# Mutations in a minibinder against NADH-dependent butanol dehydrogenase A

The target was bacterial NADH-dependent butanol dehydrogenase A.

Target sequence: MAHNNSCGVGRSQDWTSHDIEHELSALYDVAHGAGLAVTMPAVFKYVMKHNIMRFAQVAVRVWGCSMDFENPEITALEGINAFRNFLISIGMPSNFAELGAKEEDIPTLVQNLCYGNGRDGKIGGFVSLTKSDCEEIYKMMV

Starting binder: MKISKKVVEAVEKFIEKFAKMGELFDDVDPKDAKDLVKYFLEKLKKKGEFTAEEGRFYLKEMKEKLEDILQ

Modelled complex:
């Protein structure tokens, strides 16, 4: 299906959740799908502030949430939580412990993520994420 | 091949939700959806919800369906 989304989130080849997951797979030898179940909700929560209305639209159209027209950030978050809860309901992992990942390894994960593969300390297409951003995102998964 | 209705419904619901998200986000990559479904099916197989033979056939069909939806 052709995609005509004008927000930054989801612009073609924005692999932020994928890139963040790749370091978990590399360090812990976890299945890519297991890692994604943990990274996608965290990344979405972290970046939703950059396009509240798009995330609120997903919440309503995909997850059946009610739109809070005065506080659409509430709706946006409800949608991301619905996504996470759906993944949990079908038995997907939801945190570091379920992946065998360790909070003490976050500095290593961030170093490999932000400086590996020729990167210069930032990742992301929709939102440019610094080392500090990535550290916070990984901490959300603990 | 006879496959549990519960498993079929769960995977179809997953695919439907993921496909709708992909219409609104580019961060939803079809390859990631396939990996999520694959992992979900592996967990169900380990719980004895279906045989390895059933799982291989089912995974193939679901990957094709995902590719058709998420192109």
């Amino acid at each position: 299906m052709a995609h005509n989304n004008s927000c930054g989130v989801g612009r073609s080849q924005d692999w932020t959740s994928h890139d963040i997951e790749h370091e978990l797979s590399a360090l812990y030898d976890v299945a890519h799908g297991a890692g994604l179940a943990v990274t996608m909700p965290a990344v979405f929560k972290y970046v939703m502030k950059h396009n509240i209305m798009r995330f609120a639209q997903v919440a309503v159209r995909v997850w059946g949430c009610s739109m809070d027209f005065e506080n659409p950030e509430i709706t946006a978050l409800e949608g991301i939580n619905a996504f996470r809860n759906f993944l949990i309901s079908i038995g997907m992992p939801s945190n570091f412990a379920e992946l065998g990942a360790k909070e003490e390894d976050i500095p290593t994960l961030v170093q490999n993520l932000c400086y590996g593969n020729g990167r210069d300390g930032k990742i992301g297409g929709f939102v440019s994420l610094t080392k500090s951003d990535c550290e916070e995102i990984y901490k959300m998964m603990v | 091949m006879k496959i549990s209705k519960k498993v079929v419904e769960a995977v179809e619901k997953f695919i439907e939700k993921f496909a709708k998200m992909g219409e609104l986000f580019d961060d939803v990559d079809p390859k990631d959806a396939k990996d999520l479904v694959k992992y979900f099916l592996e967990k169900l197989k380990k719980k004895g919800e279906f045989t390895a033979e059933e799982g291989r056939f089912y995974l193939k069909e679901m990957k094709e369906k995902l590719e058709d939806i998420l192109q």

All structures and binding effects described here were computed rather than measured.

1. The K20D/D26H variant was predicted to bind about as well as its parent, the starting design. In the binder's first helix, D20 lay against target V62 just as K20 had, suggesting that this contact did not depend on charge. In the following loop, D26 had rested on target R11 and S12, whereas H26 only grazed R11 and R54. Neither mutation was kept.

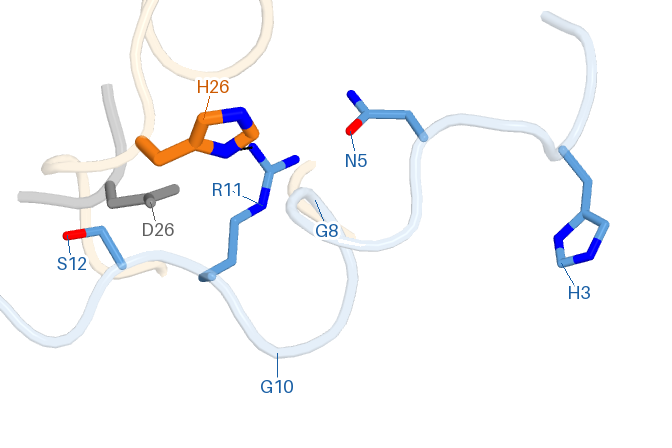
D26H near target R11 and S12, with the old side chain in gray, the new one in orange and target residues in blue. Dashes in these pictures mark polar contacts in a single prediction; the text counts only contacts that most of the models share.

2. For binding to the target, K17E was predicted to be highly detrimental. In the parent's first helix, K17 lay against target W63 and hydrogen-bonded to the backbone of V62. Glutamate is shorter, oppositely charged and unable to donate such a bond, so it probably suited this site poorly. The variant could not be placed reliably on the target, and K17 stayed.

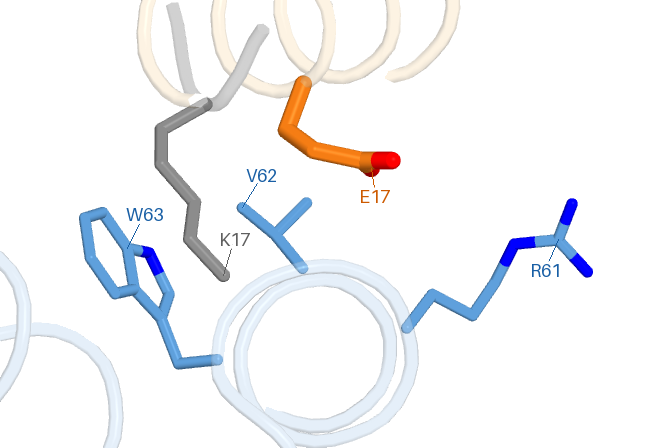
K17E, overlaid on the parent's pose, with target R61, V62 and W63.

3. Following D32W, the target was expected to be bound about as well as by the parent. In the binder's second helix, D32 had hydrogen-bonded to target H18 and touched L36. Tryptophan gave up the bond but lay against target W15, H18 and L36. The added nonpolar surface may have offset the lost polar interaction. D32 was retained.

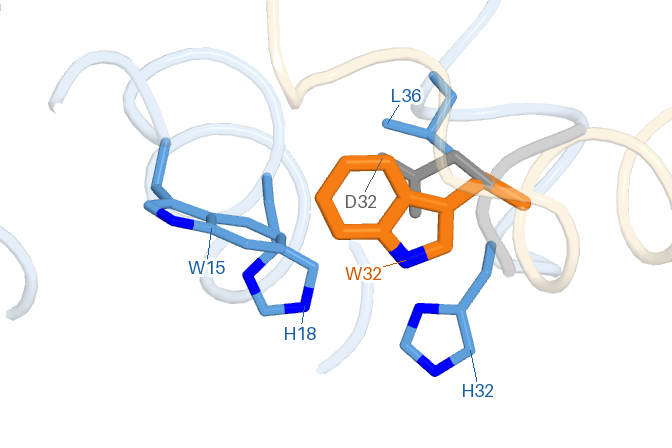
D32W with target W15, H18, H32 and L36.

4. The F18Y variant was no different from the parent in predicted binding. F18, in the first helix, had nestled against target M40 and F83, while tyrosine kept only M40. Its hydroxyl found no partner on this nonpolar patch, which may explain why it added nothing. The parent was unchanged.

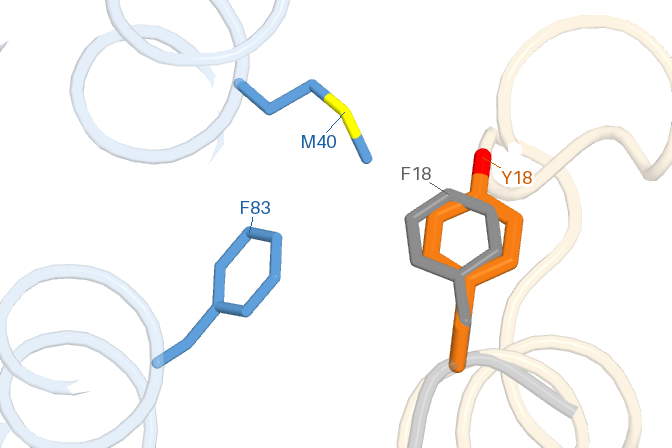
F18Y with target M40 and F83.

5. For modelled binding, F40Y was beneficial. Both rings rested on target I90 from the binder's second helix, and the new hydroxyl made no evident hydrogen bond to the target, so the local contacts did not explain the gain. Elsewhere, binder D26 formed a salt bridge with target R11 and K17 gained packing against V62, while F14 lost touch with I90. This variant became the parent.

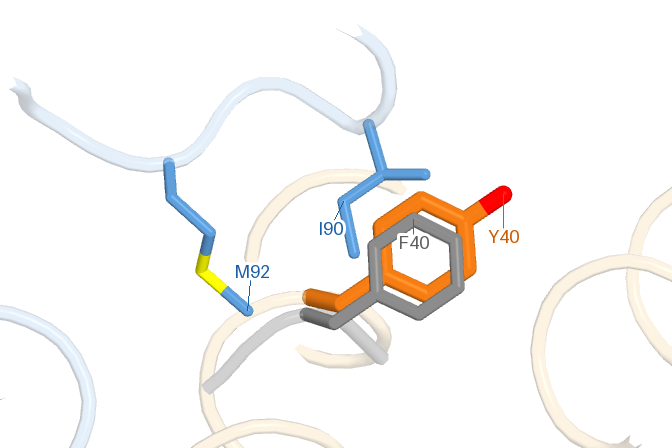
F40Y with target I90 and M92.

6. With D35E, the target was predicted to be held about as well as by the parent. Aspartate and glutamate both leaned on target H32 from the second helix. The extra methylene preserved the charge and reached no new partner, and the mutation was not kept.

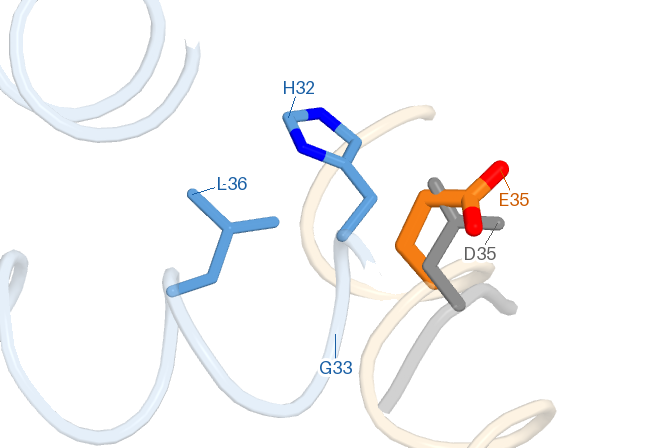
D35E with target H32, G33 and L36.

7. The L36E/Y40E variant was predicted to be a much weaker binder than the parent. Binder L36 had fitted against target G33, A37 and M92, and Y40, one helical turn later, had covered I90. No dependable binding pose emerged for the variant. Stripping water from carboxylates on such a nonpolar surface was probably too costly, although the share of each mutation was unknown. Both were discarded.

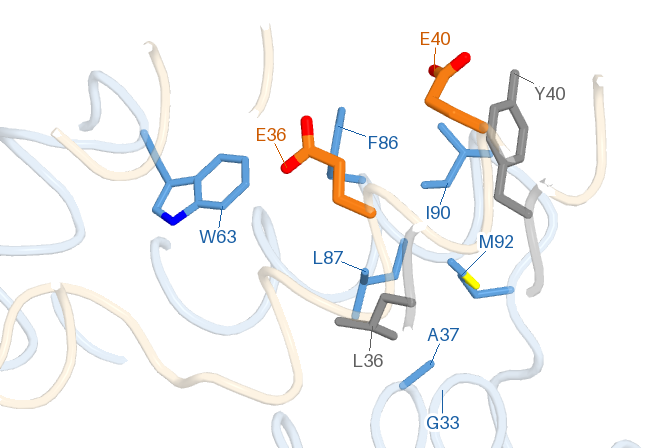
L36E and Y40E, overlaid on the parent's pose, with target G33, A37, I90 and M92.

8. Q71L was neutral for computed binding. The binder's C-terminal glutamine had only brushed target N5, and leucine made no lasting contact with the target. A hydrophobic side chain apparently had little to offer this far out on the interface's edge. Q71 stayed.

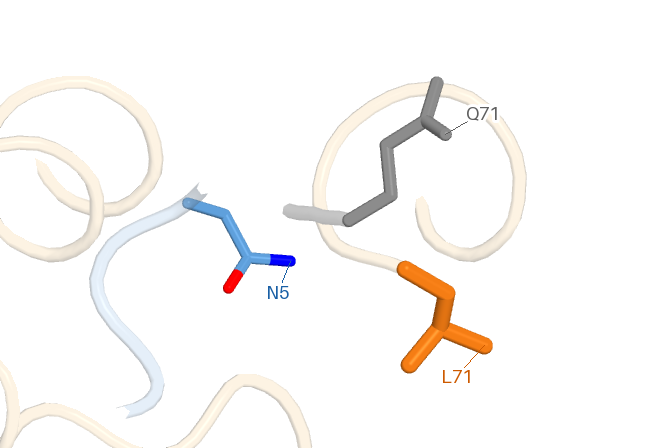
Q71L with target N5.

9. After L24R and Y39R together, the target was expected to be bound less well than by the parent. L24, in the first helix, had touched target V58, while Y39, in the second, had spread across A31, A34, M92 and P93. The variant's pose was uncertain. Flexible, charged arginine was plausibly a poor substitute on these nonpolar surfaces, but the loss could not be assigned to either site. The parent was retained.

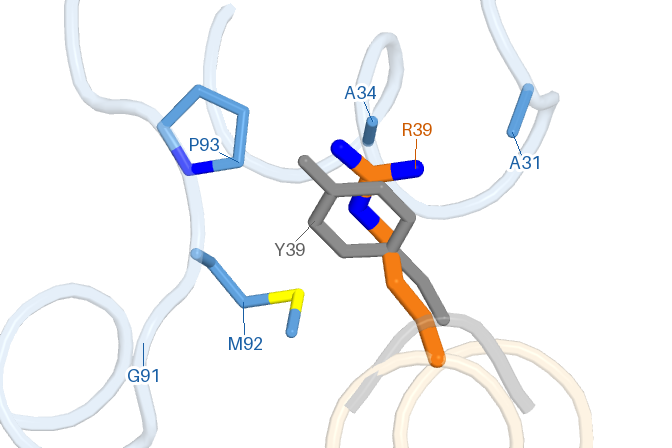
Y39R with target A31, A34, M92 and P93.

10. The L24A/Y40F variant was a weaker predicted binder than the parent. A24 still touched target V58, and its backbone hydrogen-bonded to R54. F40 lay on target I90 as tyrosine had, while binder F14 traded target L87 for I90. Undoing the favorable F40Y mutation could have accounted for the decline, leaving the effect of the smaller side chain at 24 unresolved. Neither mutation was carried forward.

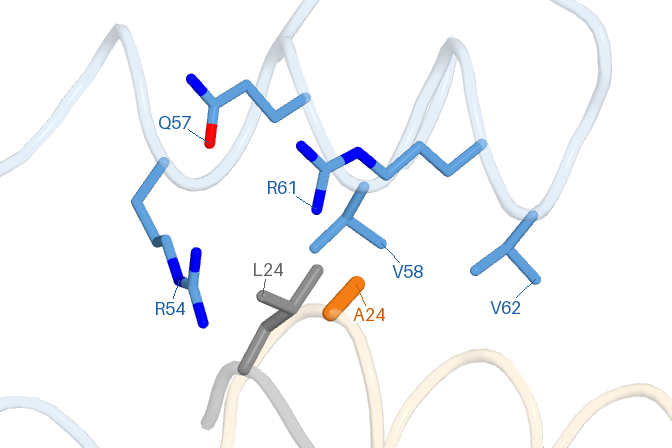
L24A with target R54, V58 and R61.

11. For binding to the target, F25T was predicted to be beneficial. In the loop between the first two helices, F25 had contacted target R54, F55 and V58. Threonine kept only R54, and the binder shifted on the target. Binder M21 now reached V58, and D27 left the like-charged target D14 to hydrogen-bond with N51 and rest on F55, although the D26 salt bridge to R11 was lost. Removing the bulky ring may have let neighboring residues settle more favorably. This variant became the parent.

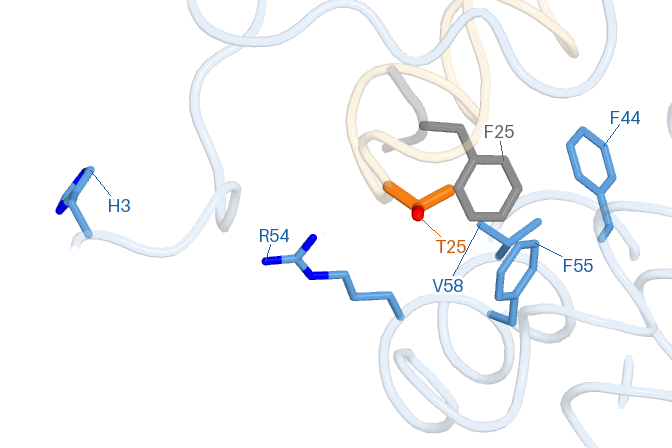
F25T with target R54, F55 and V58.

12. Following M21I, the target was expected to be bound far less well than by the parent. From the first helix, M21 had reached among target V58, V62, W63 and F83. Isoleucine kept F83 and gained F44 but lost the rest, and the binder's loop contacts rearranged. Hydrophobicity alone was apparently insufficient: the shorter, β-branched side chain probably could not follow methionine's flexible path into this site. M21 was retained.

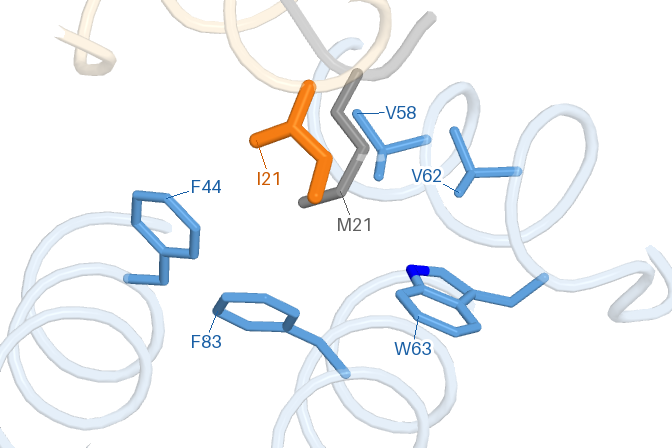
M21I with target F44, V58, V62, W63 and F83.

13. The D26G variant was predicted to bind much more weakly than the parent. D26 had only skimmed target S6, C7, V9 and D14, and glycine made no persistent contact. Binder D27 also lost its hold on target N51 and F55, and F14 lost L87. Since aspartate's own contacts were so light, the cost may have come from a changed loop conformation in this setting. The parent was unchanged.

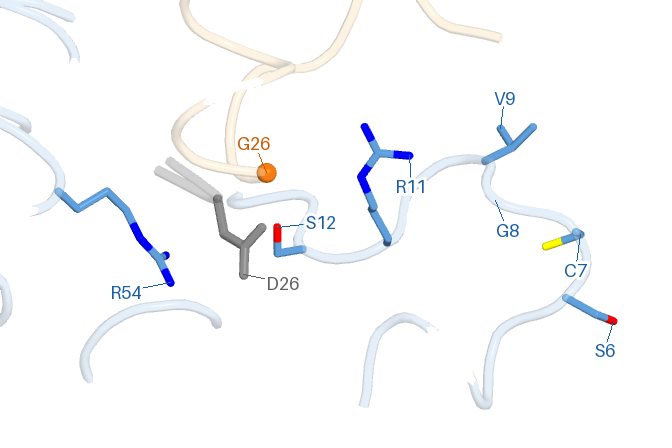
D26G with target S6, C7 and V9.

14. The pair L24A and D27E was detrimental to modelled binding. L24 had lain against target V58 and R61, whereas A24 touched R54 and F55 and made a backbone hydrogen bond to N51. E27 bonded to target T16, abandoning aspartate's contacts with N51 and F55. The loop and adjoining helix end seemed to sit less favorably, but neither mutation was tested alone. Both were dropped.

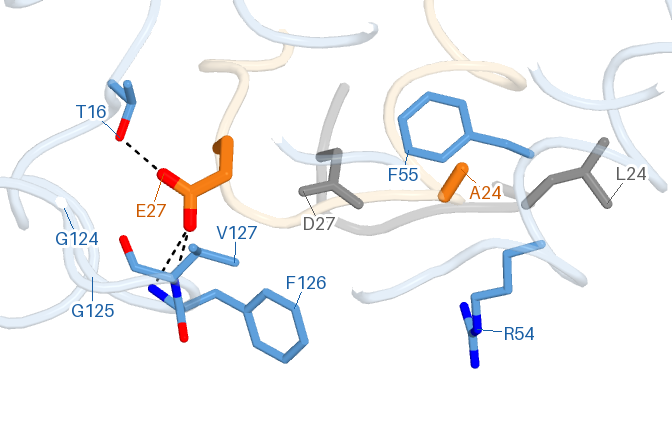
L24A and D27E with target T16, R54 and F55.

15. With K17R, the target was predicted to be bound about as well as by the parent. Arginine preserved the packing against target V62 and W63 but not the hydrogen bond to the V62 backbone, while binder K20 gained a bond to the backbone of R61. Taken with K17E, this suggested that a long, positive side chain mattered more than that particular bond. K17 stayed.

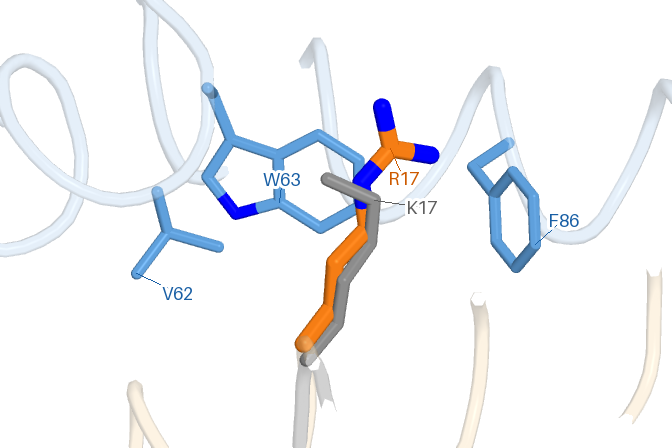
K17R with target V62, W63 and F86.

16. The F14L/D26G variant was predicted to be a stronger binder than the parent. In the first helix, L14 kept phenylalanine's contacts with target F86 and I90 but not L87. G26 replaced aspartate's glancing contacts with a backbone-to-backbone hydrogen bond to target D14, which had not appeared with D26G alone. The smaller residue at 14 may have let the binder sit so that the flexible glycine could reach this partner. F14L was never tested alone, so its independent effect remained unknown. Both mutations were kept.

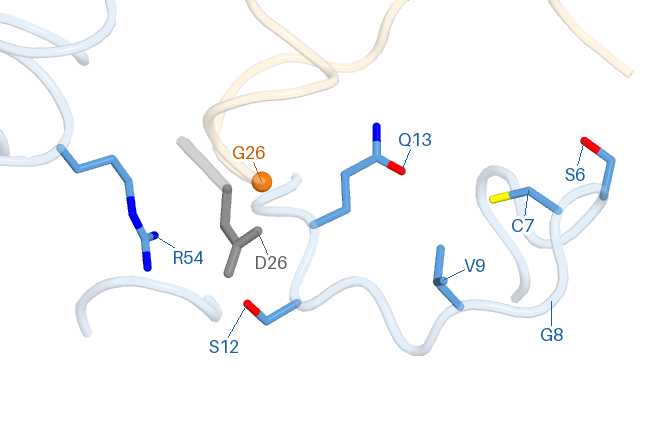
D26G with target S6, C7, V9, S12 and Q13.

The best design overall carried F14L, F25T, D26G and F40Y. It was predicted to bind far better than the starting design, and its interface was modelled with confidence.

Final binder: MKISKKVVEAVEKLIEKFAKMGELTGDVDPKDAKDLVKYYLEKLKKKGEFTAEEGRFYLKEMKEKLEDILQ

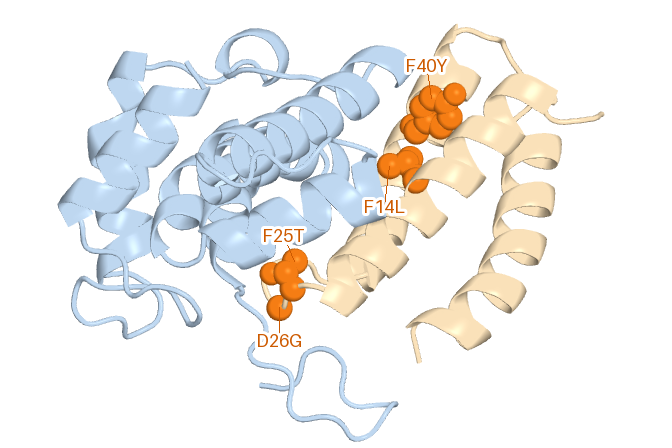
The final complex, with the target in pale blue, the binder in pale orange and the mutated side chains as orange spheres.

The predictions favored a largely nonpolar interface carried by two binder helices. On the first, flexible M21 fitted target V58, V62, W63 and F83, with a long, positive side chain at 17 beside V62 and W63. L14 covered target F86 and I90, F18 met M40 and F83, and L24 lay on V58 and R61. On the second helix, L36 and Y39 flanked target M92, and tyrosine was preferred to phenylalanine at 40, against I90. In the connecting loop, the models favored threonine over phenylalanine at 25, and glycine at 26 only in company with L14. Positions 20, 32, 35 and 71 tolerated the substitutions tried.

The predictions argued most strongly against glutamate at 17, isoleucine at 21, D26G on its own and paired glutamates at 36 and 40. They also disfavored paired arginines at 24 and 39, and both combinations containing alanine at 24.